Client: The target is a flavin reductase from Micromonosporaceae: MSKPPSHSDQPRSLAQPGRPGVTTHNPIKPAWTCGGCAGEWPCHTRRRELRAEYDRAPVSLALYLAAQLVDAAQDLVYVPAGNLYHRFLGWAR

The starting design is a 94-residue minibinder: GPSDEVIHLAIFVFLKVLKLYETSPDFRESVKEVLEELKNSEVIREEFSEEELELVVKFGEFVAKIVEEKGIIPKNQEELVKLFLKLWNEFLSQ

Structure prediction before any mutation:
Amino acid sequence: MSKPPSHSDQPRSLAQPGRPGVTTHNPIKPAWTCGGCAGEWPCHTRRRELRAEYDRAPVSLALYLAAQLVDAAQDLVYVPAGNLYHRFLGWAR
Amino acid sequence: GPSDEVIHLAIFVFLKVLKLYETSPDFRESVKEVLEELKNSEVIREEFSEEELELVVKFGEFVAKIVEEKGIIPKNQEELVKLFLKLWNEFLSQ
């Protein structure tokens, strides 16, 4: 039996694991613009909210963003995967 | 160990492989195509060394093999986190 990692990736103050808190800055598909400010999702405001919500949960944040990226790649078919990677995950170190 | 940037790329690859398993009629060919596209992307190659990209490509192949063999379909994000960490750590220990 292998030992689990000693550090858990637990989002703070979130309603559900894998679901960020309530926001108006959700993606509007299929264009993936922000519903709150109309720029590209994730917008500056959404990035700040997500950093706060996932403060001590970097793996959970990266998984959430990567899931959005996978969905976005199906809508934004002419955007190269590397560019989408940078847009969705590059800011989230 | 691997940088945060490499881990983020590995997480992306992990989820993409899982999505392809769920949706693609030709799973292993689709995985091969995605890994080749990633490896050849100029944006990605500017951020990652050849060694780092080879590591992530090999991890993607490892994930594809395990998922296909076991038919794993995680049901929520908590299970996804656990599965990623399990597979990443197993891969690195080889």

How does it sit?

Consultant: All structures and binding effects here are computed, not measured. The binder's first helix lays I11, F12, F14, L15 and K19 along a mostly nonpolar target helix, from A62 to V70. Binder L9, F12, I44 and F48 gather around target Y85, while Q77 and V81 in the binder's fifth helix reach target S60 and L63, respectively.

Client: Binder I11 touches target A62 and L63. Does I to V at position 11 make the binder less effective?

Consultant: No, it is predicted to be about equally effective. Valine keeps both contacts, so the missing methyl seems dispensable. The parent sequence, meaning the best design so far, keeps I11.

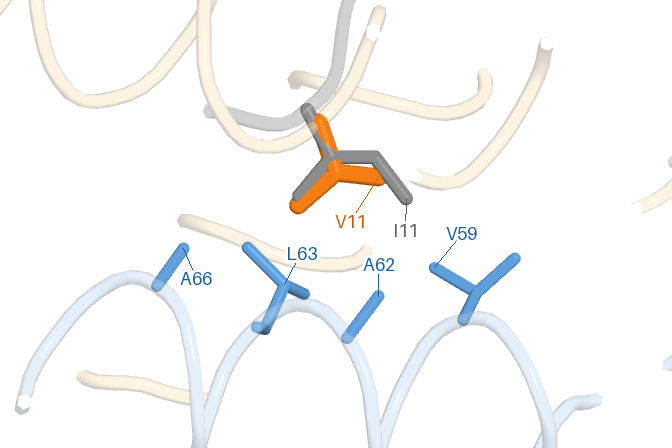
I to V at position 11 near target V59, A62, L63 and A66, with the old side chain gray, the new orange and target residues blue. The close-ups each come from a single predicted structure, whose polar contacts are dashed; the discussion ignores those that don't recur across predictions.

Client: Binder H8 meets target A62, A92 and R93. True or false: with H to Y at position 8, the mutant and the parent sequence bind about equally?

Consultant: True, as modelled. Tyrosine's ring meets the same three residues, and H8 stays.

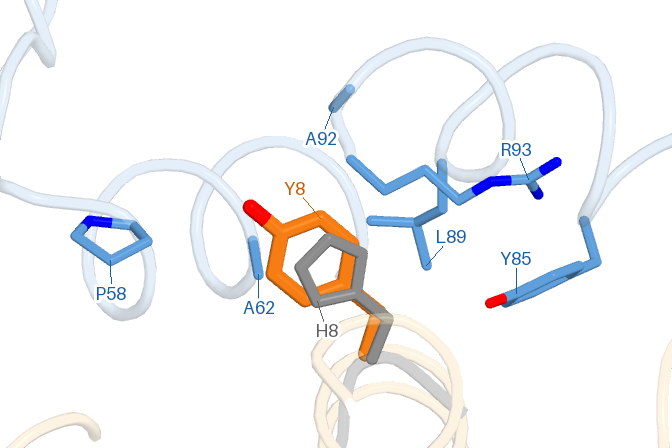
H to Y at position 8, near target A62, A92 and R93.

Client: Take H to T at position 8 with V to E at position 81, where valine touches target L63. Upgrade or downgrade?

Consultant: A predicted upgrade, and both edits are kept. T8 rests against target L89 and R93. E81 lies against target V59 and L63 and hydrogen-bonds to S60. That bond may help, but neither edit can be credited alone.

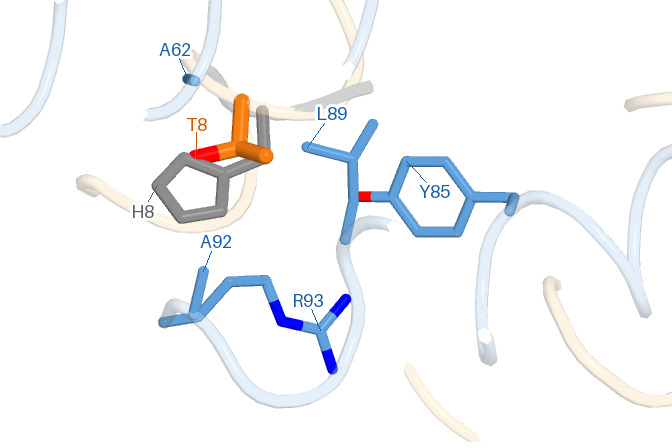
H to T at position 8, near target Y85, L89 and R93.

Client: Binder L9 touches target Y85, and K19 touches target V70. Does L to V at position 9 with K to M at position 19 gain or lose affinity?

Consultant: It loses predicted affinity, so neither is kept. Both contacts persist. Valine's shorter reach or the loss of lysine's charge could be responsible.

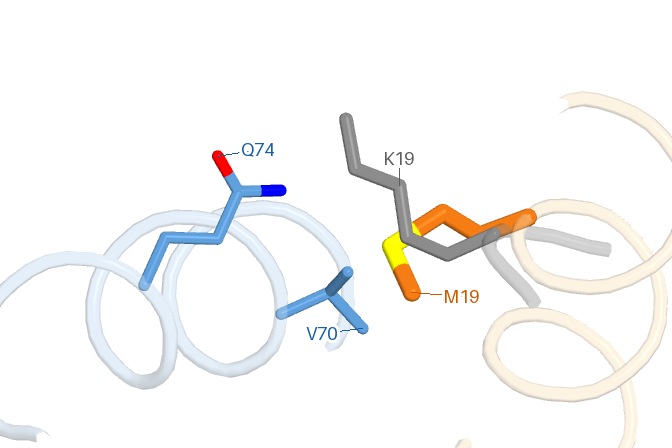
K to M at position 19, near target V70 and Q74.

Client: Binder K16, in the first helix, only grazes target V70. Suppose we introduce K to R at position 16?

Consultant: Expect little change in binding. Arginine also just brushes V70 and preserves the positive charge. K16 stays.

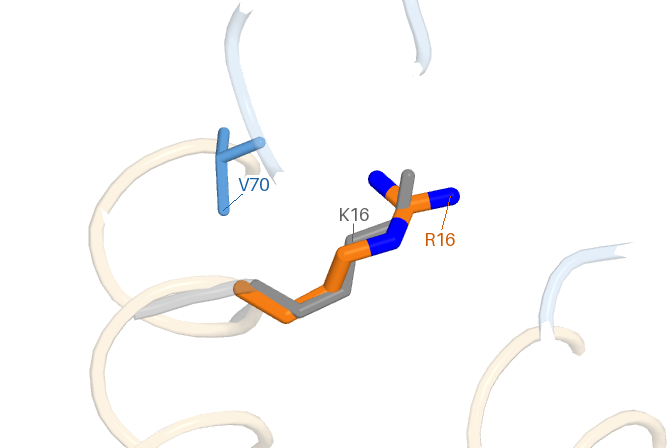
K to R at position 16, near target V70.

Client: Binder E81 contacts target V59, S60 and L63. Does E to W at position 81 make the binder less effective?

Consultant: Yes, less effective in the predictions. Tryptophan still meets V59 and L63, but the S60 hydrogen bond disappears and the binder shifts, trading some I11 and F12 contacts for others elsewhere. The lost bond and added bulk may both matter. E81 stays.

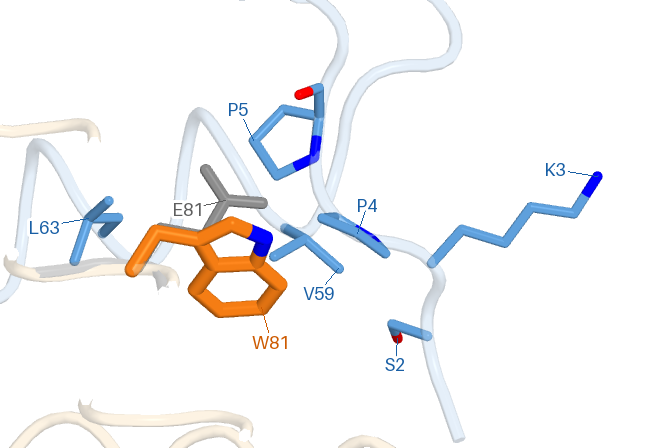
E to W at position 81, near target V59 and L63, with the old binder overlaid on the new pose.

Client: Binder V34, in the second helix, has no lasting contact with the target. True or false: V to F at position 34 leaves binding about the same?

Consultant: False; the mutant is predicted to bind far better and becomes the parent sequence. F34 makes no firm contact either, but binder F48 now meets target Y85, and Q77 meets target L63. The ring may fill out the binder's own packing and steady its binding face.

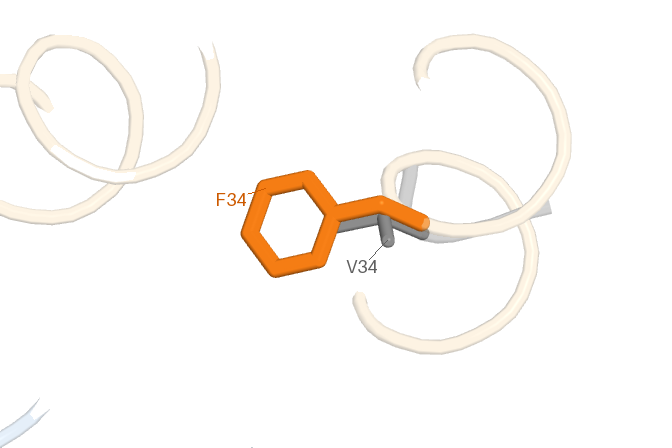
V to F at position 34, with no target residue close enough to draw.

Client: Back to binder K16, at the fringe of target V70. Is K to E at position 16 an upgrade or a downgrade?

Consultant: A large predicted downgrade, so K16 stays. Glutamate skims V70 too, so contacts don't explain it. Since arginine is tolerated, the reversed charge is a plausible cause, perhaps through repulsion from target D71.

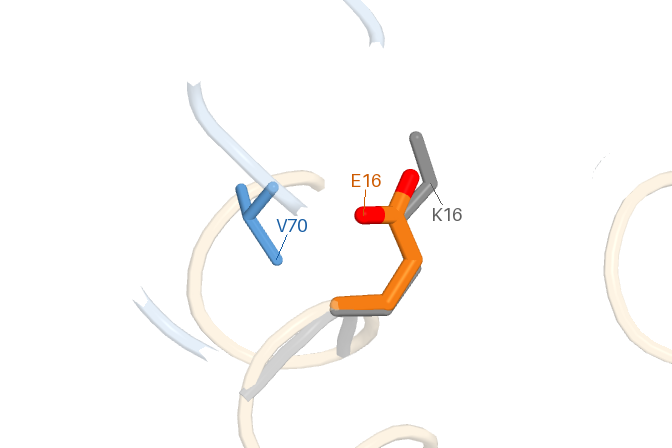
K to E at position 16, near target V70.

Client: Binder K19 leans on target V70. Explain whether K to L at position 19 gains or loses affinity.

Consultant: It loses a great deal of computed affinity and is dropped. Leucine still reaches V70, suggesting that nonpolar contact alone is insufficient and lysine's charged tip matters. The earlier methionine mutant fits that reading.

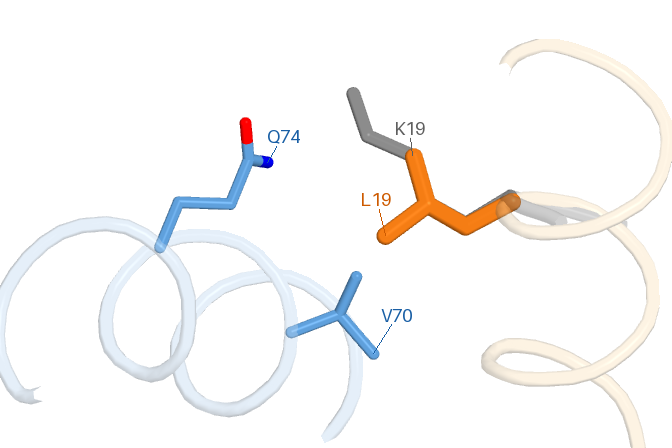
K to L at position 19, near target V70 and Q74.

Client: Binder L9 sits against target Y85. What would happen with L to W at position 9?

Consultant: Binding is expected to weaken sharply. Tryptophan keeps the Y85 contact, but its double ring may be too bulky among the binder residues gathered there. L9 stays.

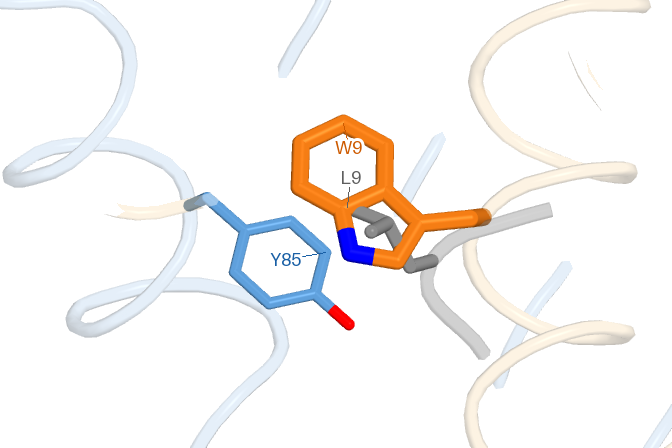
L to W at position 9, near target Y85.

Client: Binder L15 covers target L63, A66 and A67. Does L to M at position 15 make the binder less effective?

Consultant: No, it is modelled as more effective, and M15 joins the parent sequence. Methionine covers the same patch, while binder K16 settles onto target V70, and K19 gains a salt bridge to target D71 and a hydrogen bond to Q74. A flexible, unbranched chain may let the helix seat better over the small alanines.

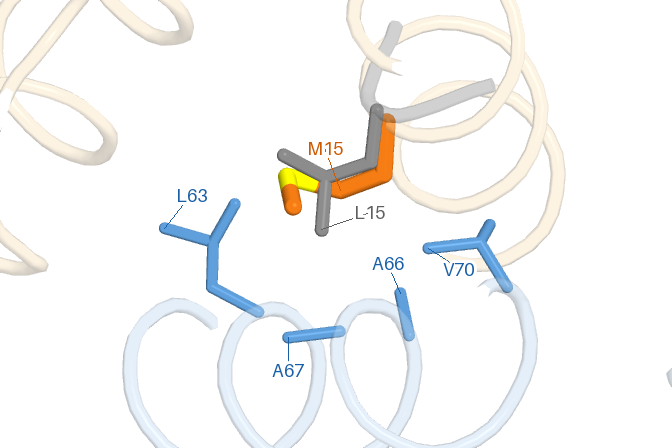
L to M at position 15, near target L63, A66, A67 and V70.

Client: Binder F12 nestles among target L69, Y85 and L89. True or false: F to Y at position 12 leaves binding about equal?

Consultant: True, by prediction. Tyrosine keeps those contacts and adds target V70, so the hydroxyl seems tolerated without clear benefit. F12 stays.

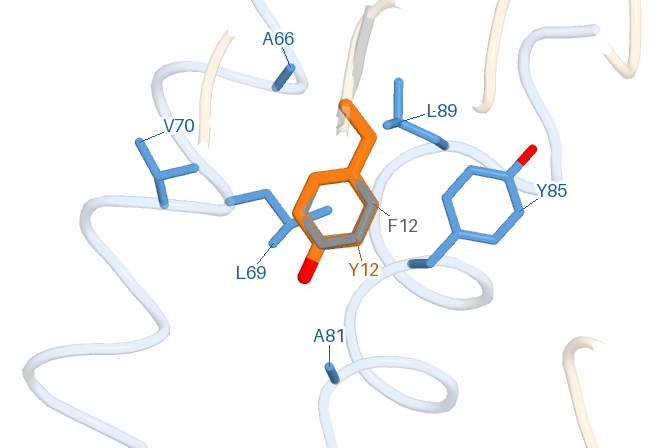
F to Y at position 12, near target L69, V70, Y85 and L89.

Client: Again at binder L9, beside target Y85, is L to F at position 9 an upgrade or a downgrade?

Consultant: Neither; a predicted sideways move, and L9 stays. Phenylalanine touches Y85, though binder T8 loses that contact and K19 loses its bond to target Q74. A single ring apparently fits better than tryptophan's two.

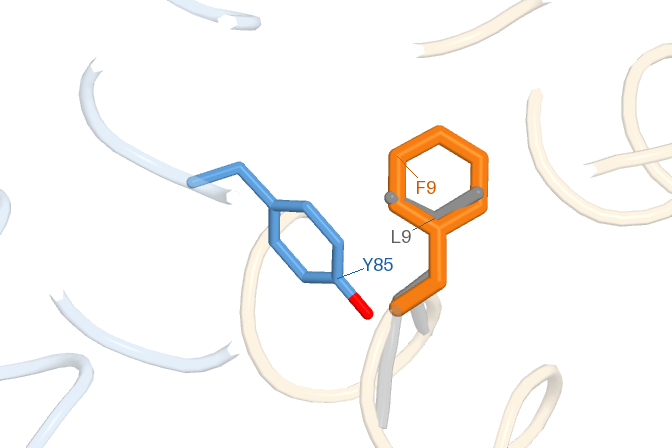
L to F at position 9, near target Y85.

Client: Binder Q77 hydrogen-bonds to the target's S60 backbone and touches Y64, while E81 bonds to target S60 and touches V59 and L63. Does Q to L at position 77 with E to S at position 81 gain or lose affinity?

Consultant: It loses modelled affinity, and neither is kept. L77 lies against target Y54, S60 and L63, while S81 scarcely reaches the target. Losing both hydrogen bonds is a likely cost.

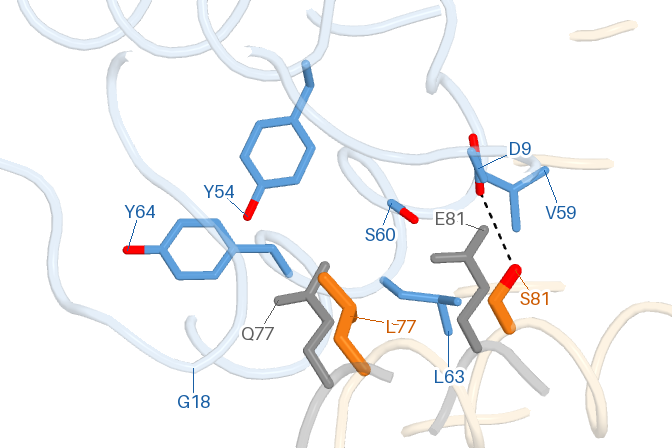
Q to L at position 77 and E to S at position 81, near target Y54, V59, S60, L63 and Y64.

Client: Suppose that same glutamate is replaced alone, E to S at position 81?

Consultant: Predicted binding weakens here too, so E81 stays. Serine seems too short to bond with target S60 or press against V59 and L63. This leaves the separate effect of L77 unclear.

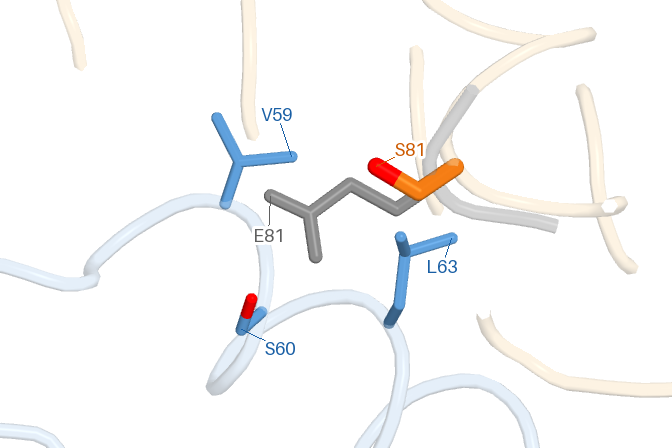
E to S at position 81, near target V59, S60 and L63.

Client: Binder F14 touches target L63, and F34 just brushes target A81. Does F to L at position 14 with F to M at position 34 make the binder less effective?

Consultant: Yes, far less, the predictions say, so both are dropped. Neither new residue holds a target contact. Binder L80 picks up target L63, but M15 loses it, and K19 loses its salt bridge to target D71. The rings may brace the first helix, though their contributions can't be separated here.

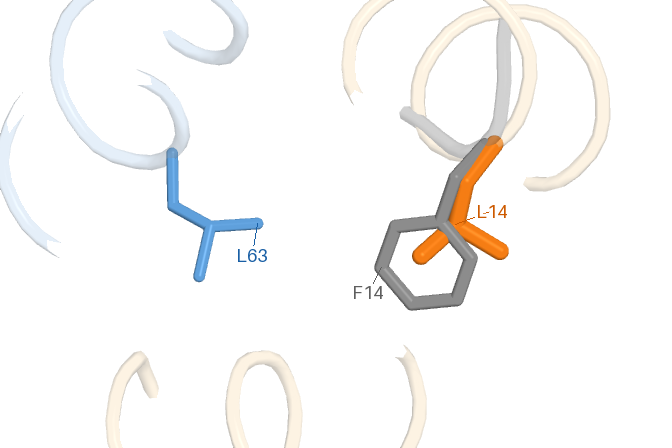
F to L at position 14, near target L63.

Client: Which design comes out best overall?

Consultant: The one carrying T8, M15, F34 and E81, predicted to bind far better than the start: GPSDEVITLAIFVFMKVLKLYETSPDFRESVKEFLEELKNSEVIREEFSEEELELVVKFGEFVAKIVEEKGIIPKNQEELEKLFLKLWNEFLSQ

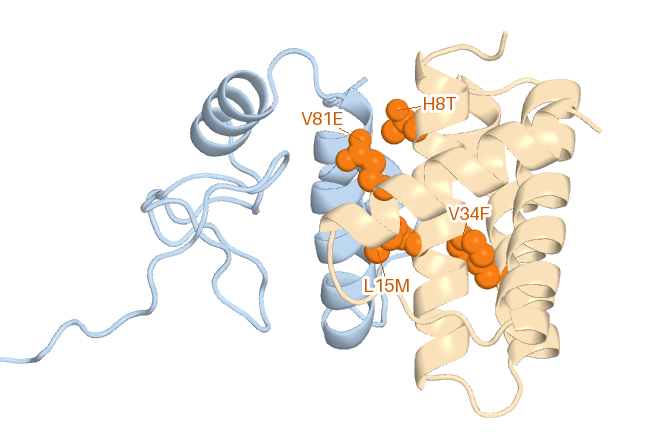
The final complex, with the target pale blue, the binder pale orange and side chains that differ from the start as orange spheres.

Client: What does this target want from a binder?

Consultant: The predictions favor a nonpolar face on the first helix: methionine at 15 over target L63, A66 and A67, phenylalanine or tyrosine at 12, isoleucine or valine at 11, and leucine or phenylalanine at 9 against target Y85. Phenylalanine at 34 appears to support the interface indirectly, and F14 is best retained.

Around that face, they favor long polar side chains: lysine at 19 for target D71 and Q74, lysine or arginine at 16, and Q77 and E81 for target S60. They argue against tryptophan at 9 or 81, serine at 81, a negative charge at 16 and a purely nonpolar side chain at 19.